# Fitting a helical minibinder to a Roadblock/LAMTOR2 domain

The site on this Roadblock/LAMTOR2 domain-containing protein from Patellogastropoda posed a problem of mixed chemistry. Its strands displayed aromatic and aliphatic side chains among charged ones, with polar loops close by. A binder had to cover the greasy surface without leaving the neighbouring polar groups short of partners.

Target sequence: MKIAADTHFHTTESKRNTQYSGMTWESLLDRLTSRGKVETVAITNLEGEVLASTADWDLTDGETIGILKAVSSHYDSLIRMKITDTMYTCFRHDNSETIVGKAENRVLVAHICHQCMVIGFSDIQSPGSCIYDITEFGKHIEKRGL

Starting binder: PRKKVRNFQRQFQEVQKDNNIDWSMWMLGRILKEIDDYDDDDEFKEKLEKLKKQIEERLKELEKLQ

The predicted pose of the binder on its target:
């Protein structure tokens, strides 16, 4: 099977499932979760369509689009979002490209890249580590033009 | 600049409602860093120093609970 021509150099189209540096999205997510600091994660396009996720991903399209709108809105107030029947209090982090949300026992992190968004969750035991792992993954993806 | 001080105050108020010690300490440390990085003029300096002191006092309380 041919490797997808949507390499990371100069694509302007994001509708296709993109292979990144000869890796699949699934393998990249497996590496992202392997440290145990990110439990549940998805990559979406900038329309909110899930491109890849962990098996336990259960957000609705409306919830995913709501997160995308929150990250993209560029206001610096606290916002509250209901996700999987749980209320998250969210704030901007890291130069307006990231939101971080907290519910009673979970952390939500969403980081927007050039052509996709990374959304991840973890328990609250190490919130800084989850935030760091998601944002560093997003920056790595950004360097590839995605 | 007055919006920035109010946002710091809102974040502090929200953290005070939360009962998770690890999250609260992480958030308070982050707010302190952002206040320190915010090079404000003299107009809001007094409010920011008062807020920093309040945050530092809360951090001391949380450290005792660990």
């Amino acid at each position: 099977m041919k490797i997808a021509a949507d390499t990371h150099f100069h694509t302007t189209e994001s509708k296709r499932n993109t292979q990144y540096s000869g890796m699949t999205w699934e393998s990249l997510l497996d590496r992202l979760t392997s440290r145990g600091k990110v439990e549940t994660v998805a990559i979406t396009n900038l329309e909110g369509e899930v491109l890849a996720s962990t098996a336990d991903w259960d957000l609705t399209d409306g919830e995913t689009i709501g997160i995308l709108k929150a990250v993209s809105s560029h206001y610096d107030s606290l916002i509250r979002m209901k996700i999987t029947d749980t209320m998250y209090t969210c704030f901007r982090h890291d130069n307006s490209e990231t939101i971080v949300g907290k519910a009673e026992n979970r952390v939500l992190v969403a980081h927007i890249c050039h052509q996709c968004m990374v959304i991840g969750f973890s328990d609250i035991q190490s919130p800084g580590s989850c935030i760091y792992d998601i944002t560093e993954f997003g920056k790595h993806i950004e360097k590839r033009g995605l | 600049p007055r919006k920035k001080v109010r946002n710091f105050q809102r974040q502090f108020q929200e953290v005070q409602k939360d009962n998770n010690i690890d999250w609260s300490m992480w958030m308070l440390g982050r707010i302190l860093k952002e206040i320190d990085d915010y090079d404000d003029d003299d107009e809001f300096k007094e409010k920011l120093e008062k807020l920093k002191k309040q945050i530092e006092e809360r951090l001391k309380e949380l450290e005792k609970l660990q």

Every structure and outcome here was computed by a predictive model, and none was measured at the bench.

At the start, the binder's first helix lay against target Asp76, Leu78 and Thr89, while its second set Trp23, Trp26, Met27 and Arg30 around target Phe91. Each step mutated the incumbent, the best design so far. The binder had 66 residues, and all target residues named below are numbered 75 or higher.

## 1. Lys4 and Glu34

The first step put serine in place of both Lys4 and Glu34, neither of which had a steady target contact. Predicted affinity rose, and the double mutant became the incumbent. Ser4 made no lasting contact, while Ser34 grazed target Asp94 and Asn95. Elsewhere, binder Gln11 gained a hydrogen bond to the target's Ser77 backbone, and Glu14 and Val15 settled against target Phe91, although Asn20 and Arg30 each lost some packing. The first helix may have seated better, but neither mutation can be credited alone.

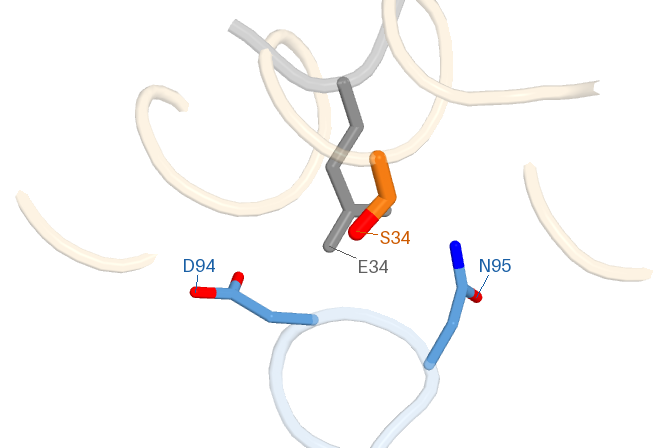
Serine (new side chain, orange) in place of Glu34 (old side chain, gray), with target Asp94 and Asn95 in blue. Only one of the repeated predictions is pictured each time, with dashes for its possible hydrogen bonds; the description keeps to bonds found in a majority of the models.

## 2. Asn20

Histidine went in place of Asn20, a loop residue that brushed target Lys102 and Ile124. The variant was far less likely to bind, by the model, and was dropped. No reliable pose emerged, so it is only a guess that the ring crowded the target or disturbed the binder's loop.

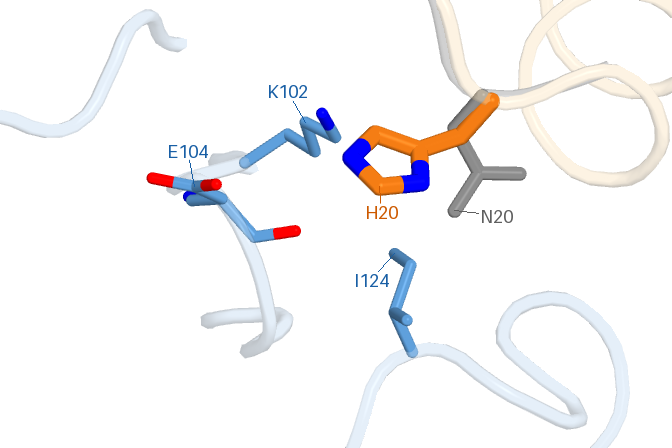
Histidine in place of Asn20, laid onto the earlier pose beside target Lys102, Glu104 and Ile124.

## 3. Glu14

Arginine was tried in place of Glu14, which lay against target Leu78, Thr89 and Phe91 and formed a salt bridge with Arg80. Predicted affinity fell sharply, so glutamate stayed. The variant could not be placed with confidence, but reversing the charge plausibly turned attraction to Arg80 into repulsion.

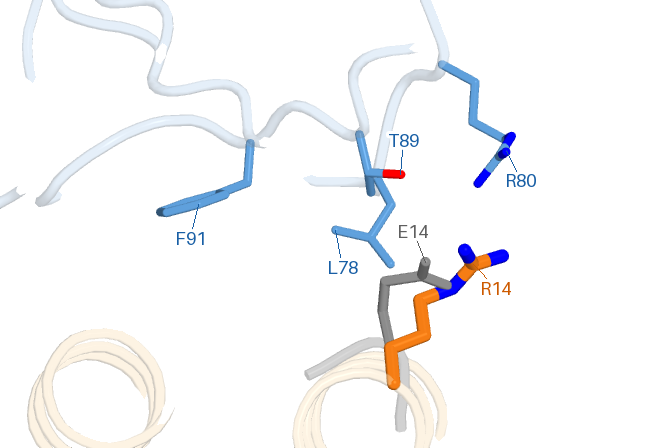
Arginine in place of Glu14, with target Leu78, Arg80, Thr89 and Phe91.

## 4. Trp26

Next came alanine in place of Trp26, whose indole reached from the second helix to target His93, Gly128 and Ile131. This design was predicted to bind much more tightly and became the incumbent. Ala26 hardly reached Gly128 and Ile131, but the pose shifted. Binder Gln11 gained hydrogen bonds to target His93 and the Arg92 backbone, and Asp22 met target Pro127, while Arg30 lost its packing on His93 and its salt bridge to Asp94. The bulky indole had probably held the binder away from a better fit.

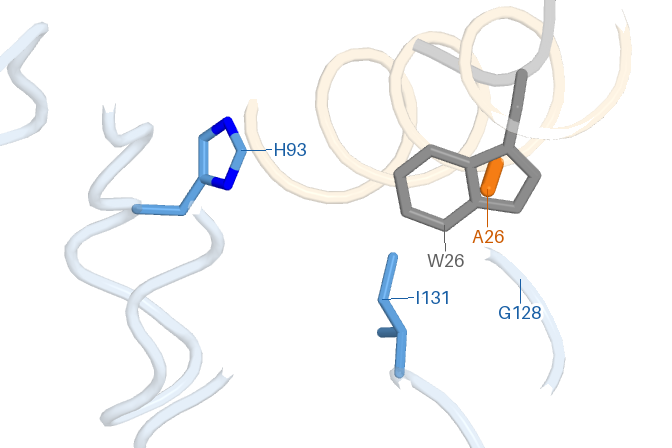
Alanine in place of Trp26, with target His93, Gly128 and Ile131.

## 5. Phe8 and Asp18

This step combined tyrosine in place of Phe8, which rested on target Asp76, with glutamate in place of Asp18, the salt-bridge partner of target Lys102. The pair was predicted to be very damaging and was discarded. Glu18 kept the bridge, but Tyr8 had no steady contact. In a shifted pose, binder Gln11 lost its hydrogen bonds to Ser77 and His93, and Asp22 left Pro127. Either the added hydroxyl or the longer acid could have displaced the binder.

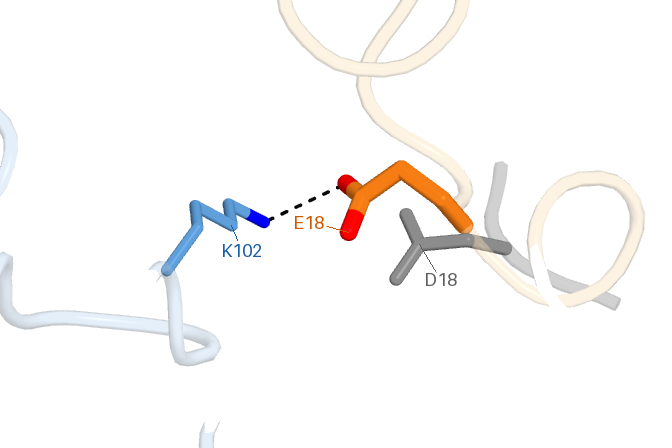
Glutamate in place of Asp18 beside target Lys102, with the old binder laid onto the new pose.

## 6. Arg30

Tryptophan went in place of Arg30, which by then leaned on target Val100 and Ile131. The mutation was expected to enhance affinity and was carried forward. The indole covered target Phe91, His93, Thr98 and Val100. Binder Ala26 now met Pro127, and target Asn95 gained a backbone hydrogen bond with Ser34 and packing from Tyr38, although Trp23 lost contact with Gly101. A broad aromatic ring probably suited this largely apolar patch better than a flexible, charged chain.

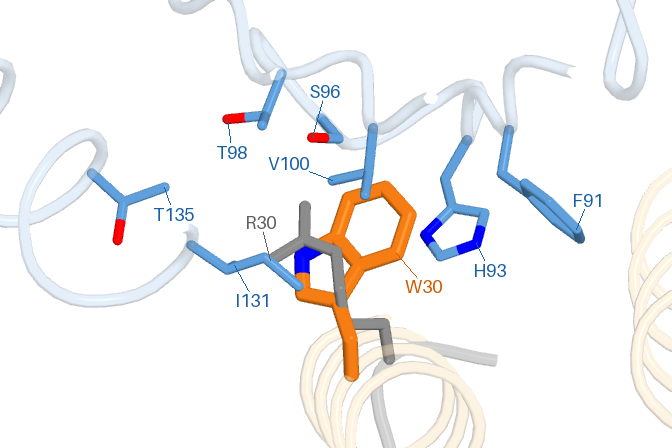
Tryptophan in place of Arg30, with target residues including Phe91, His93, Thr98, Val100 and Ile131.

## 7. Asn7

Serine was tried in place of Asn7, which touched and hydrogen-bonded to target Ser77. Predicted affinity hardly moved, and the incumbent stood. Ser7 only skimmed Ser77, suggesting that the lost hydrogen bond had been worth little more than one to water.

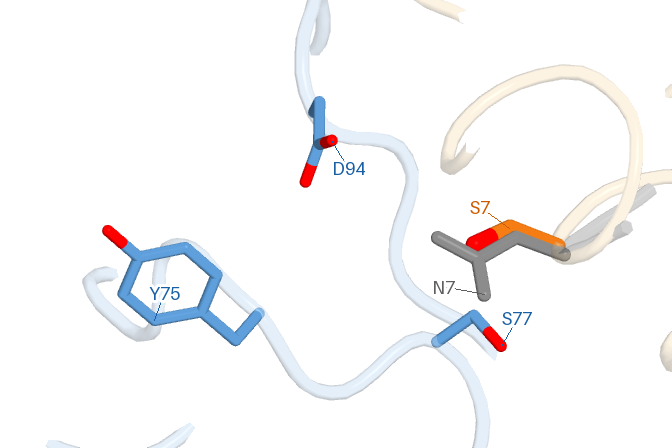
Serine in place of Asn7, with target Tyr75, Ser77 and Asp94.

## 8. Asn7 and Asp22

Serine in place of Asn7, the partner of target Ser77, returned alongside glutamate in place of Asp22, which sat against target Pro127. The pair was predicted to be tolerated, without gain, and was not kept. Ser7 again lacked the hydrogen bond, while Glu22 preserved the proline contact, which apparently accepted either length of acid.

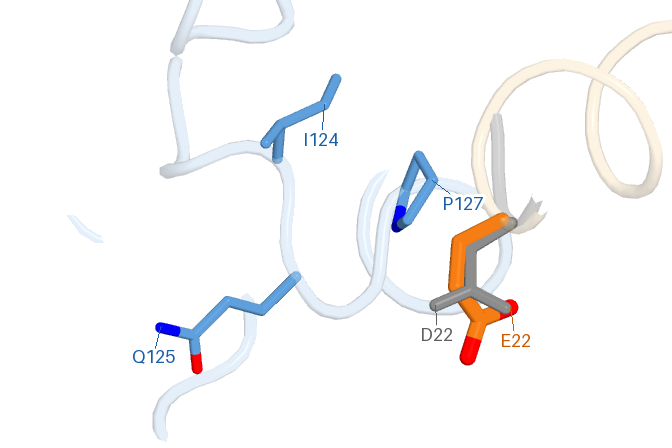
Glutamate in place of Asp22, with target Ile124, Gln125 and Pro127.

## 9. Ala26

Leucine went in place of Ala26, then in contact with target Pro127. The variant was predicted to bind more weakly, so alanine remained. Leu26 reached Gly128 and Ile131 as well as Pro127, but binder Asp22 lost Pro127, Trp23 lost Phe91, and Ser34 lost its backbone hydrogen bond with Asn95. As with tryptophan, bulk here seemed to buy local contact at the expense of the wider fit.

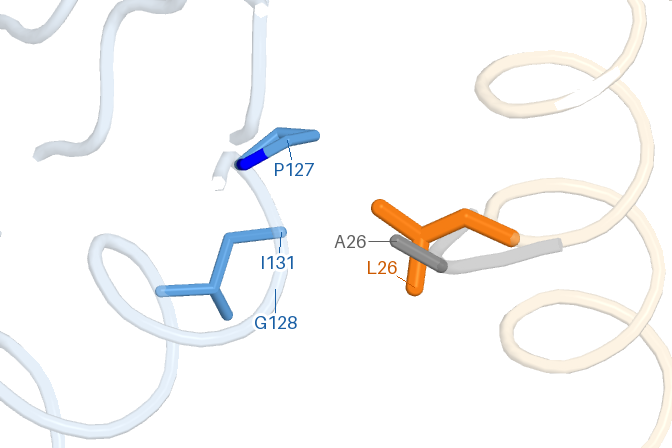
Leucine in place of Ala26, with target Pro127, Gly128 and Ile131.

## 10. Gln11 and Glu14

Tyrosine was put in place of both Gln11 and Glu14. Both had lain on target Leu78 and Phe91, with Glu14 also touching Thr89, and Gln11 hydrogen-bonding to His93 and the backbones of Ser77 and Arg92. Predicted affinity fell steeply, and neither mutation was retained. The rings preserved the packing, Tyr14 hydrogen-bonded to Thr89, and binder Ser4 gained a bond to Asp94. However, Tyr11 kept only the bond to Arg92, and binder Ser34 lost its bond to Asn95. Losing the amide, with its separate donor and acceptor, may have mattered, though Tyr14 could share the blame.

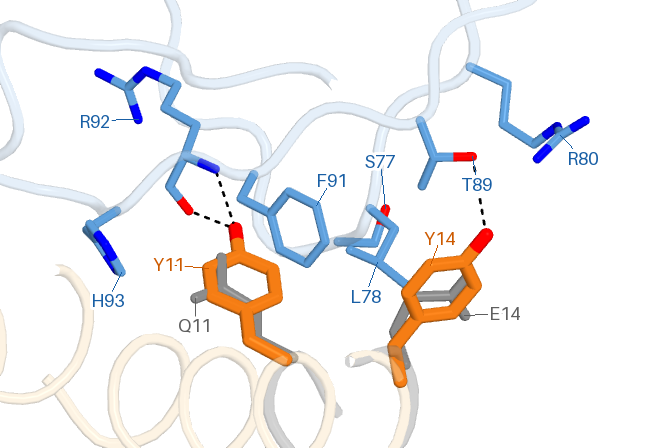
Tyrosines in place of Gln11 and Glu14, with target Ser77, Leu78, Arg80, Thr89, Phe91, Arg92 and His93.

## 11. Asn7 and Ala26

This step paired glutamine in place of Asn7, bonded to target Ser77, with tyrosine in place of Ala26, against target Pro127. Together they were expected to reduce affinity and were set aside. Gln7 held on to Ser77 and added a hydrogen bond to the target's Tyr75 backbone. Tyr26 lay on Gly128 and Ile131, while binder Asp22, Met27 and Trp30 lost Pro127, Val100 and Thr98 respectively. Crowding at position 26 would fit the earlier steps, although this one did not isolate it.

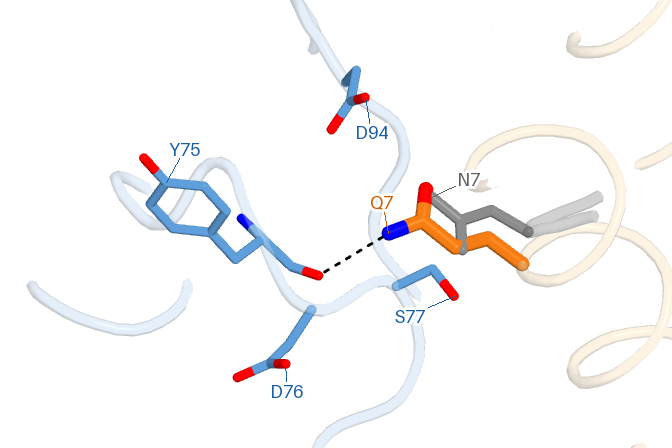
Glutamine in place of Asn7, with target Tyr75, Asp76, Ser77 and Asp94.

## 12. Asp22

Glutamate in place of Asp22, the neighbour of target Pro127, was now tried alone. By the model, binding was about as likely as before, and aspartate stayed. Glu22 made the same contact, so its extra methylene apparently added nothing.

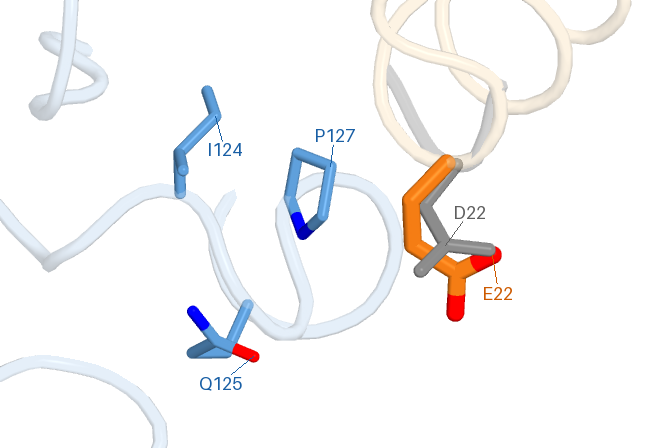
Glutamate in place of Asp22, beside target Ile124, Gln125 and Pro127.

## 13. Glu56

Lysine went in place of Glu56, a third-helix residue with no steady target contact. Predicted affinity was essentially unchanged, and the incumbent remained. Lys56 found no partner either, probably lying too far away for its charge to matter.

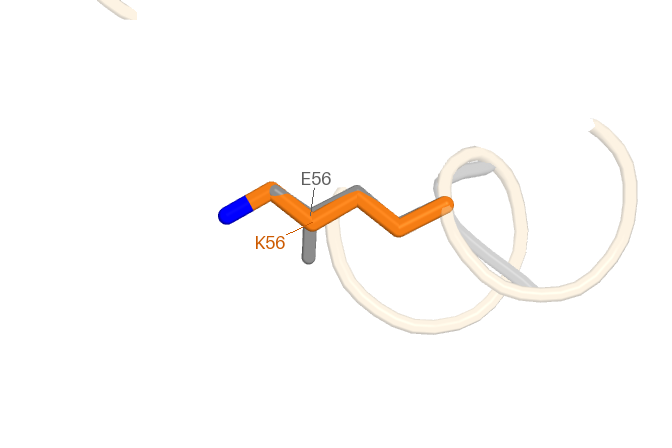
Lysine in place of Glu56, with no target residue near enough to draw.

## 14. Asp22

Asparagine was put in place of Asp22, removing the charge beside target Pro127. The mutation was predicted to be neutral and was not adopted. Asn22 kept that contact and added a hydrogen bond to the target's Gln125 backbone. Neither charge nor the extra bond seemed decisive here.

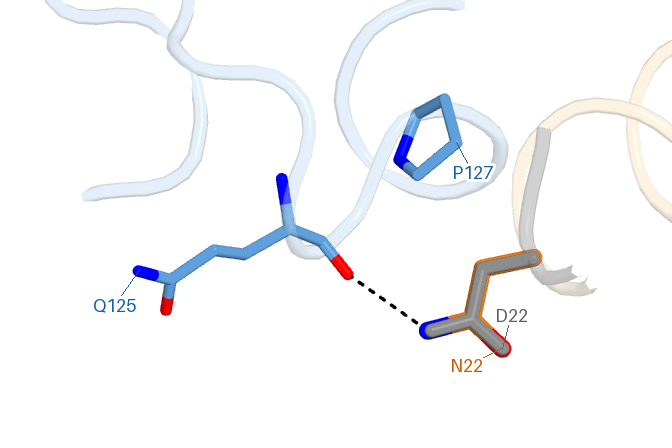
Asparagine in place of Asp22, with target Gln125 and Pro127.

## 15. Arg10

Lysine was tried in place of Arg10, which rested against target Leu78. The variant was predicted to bind about as tightly, and arginine stayed. Lys10 merely brushed Ser77 and Leu78, so the original packing probably contributed little.

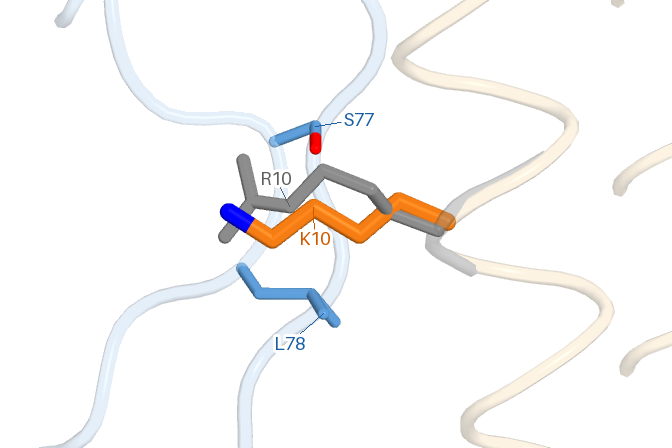
Lysine in place of Arg10, with target Ser77 and Leu78.

## 16. Asp18 and Ile31

Alanine in place of Asp18 came with valine in place of Ile31. The aspartate had been salt-bridged to target Lys102, whereas the isoleucine only grazed target His93. The pair was expected to reduce affinity greatly and was rejected. Ala18 lost the bridge and scarcely reached Lys102, while Val31 still grazed His93. Target Asn95 lost its contacts with binder Ser34 and Tyr38 but gained a backbone hydrogen bond with Asp37. The missing salt bridge is the likelier cause, though the smaller valine may have altered the binder's own packing.

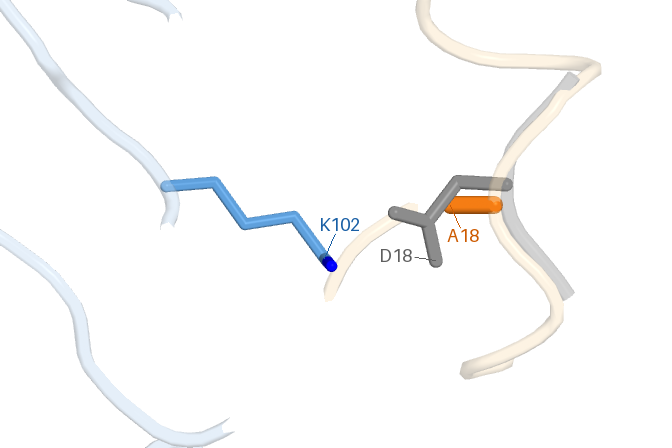
Alanine in place of Asp18, with target Lys102.

## 17. Asp37

Glycine went in place of Asp37, which lightly touched target Asn95 from the end of the second helix. Predicted affinity held level, leaving the incumbent in place. Gly37 made a similar glancing contact, suggesting that the carboxylate was dispensable.

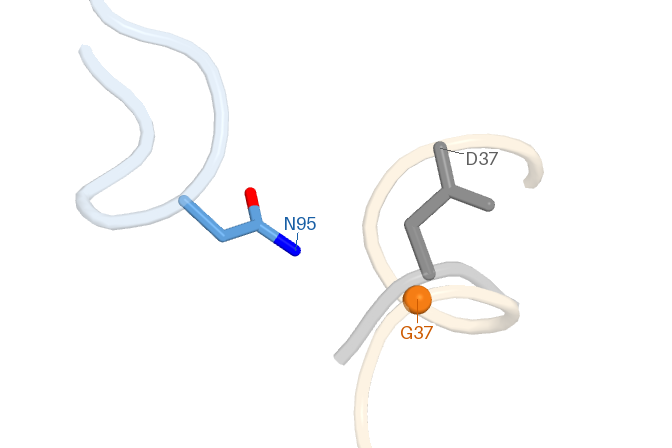
Glycine in place of Asp37, with target Asn95.

## 18. Asp37

Leucine was then put in place of Asp37, at the same marginal contact with target Asn95. It was predicted to be tolerated without benefit and was not kept. Leu37 also just skimmed Asn95, presumably finding no apolar surface to cover.

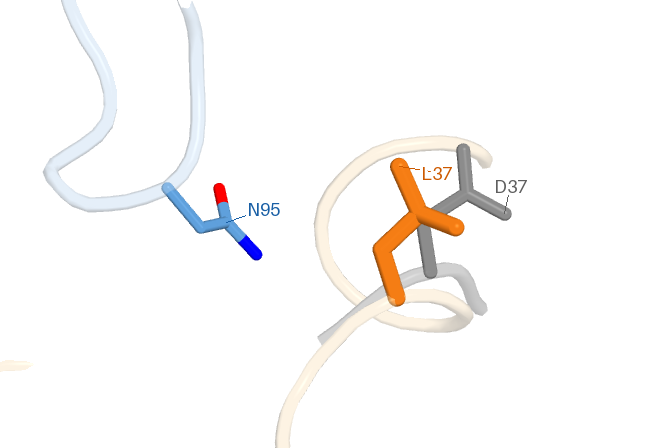
Leucine in place of Asp37, with target Asn95.

## The resulting design and what the target favors

The best design was the incumbent from step 6, with serine in place of Lys4 and Glu34, alanine in place of Trp26 and tryptophan in place of Arg30. It was predicted to bind far more tightly than the start, with a confidently modelled interface.

Final binder: PRKSVRNFQRQFQEVQKDNNIDWSMAMLGWILKSIDDYDDDDEFKEKLEKLKKQIEERLKELEKLQ

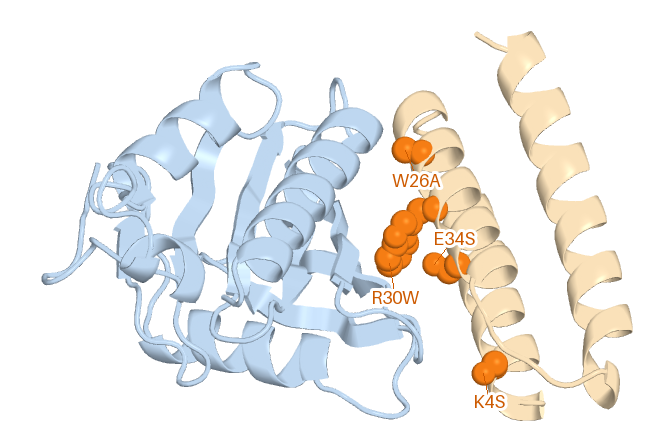
The whole final complex, with the target pale blue, the binder pale orange and the side chains that differ from the start as orange spheres.

The predictions favored an apolar centre around target Phe91 and Val100, covered by binder Trp23, Met27 and a large aromatic at position 30, with Val15 alongside. Of these, only position 30 was tested by mutation. One helical turn away, position 26 did best when small: alanine beat both tryptophan and leucine opposite the target helix bearing Pro127, Gly128 and Ile131.

Around that centre, the favored design had glutamine at 11 to bond with target His93 and the nearby backbone, glutamate at 14, aspartate at 18 facing target Lys102, and serine at 34 bonded to His93 and Asn95. The evidence for positions 11, 18 and 34 came only from paired mutations. Positions 7, 10, 22, 37 and 56 accepted the single substitutions tried, without predicted gain.

The predictions argued against bulk at 26, arginine at 14 and histidine at 20. With less certainty about the individual residues, they also disfavored tyrosines at 8, 11 and 14, and lengthening or removing the acid at 18.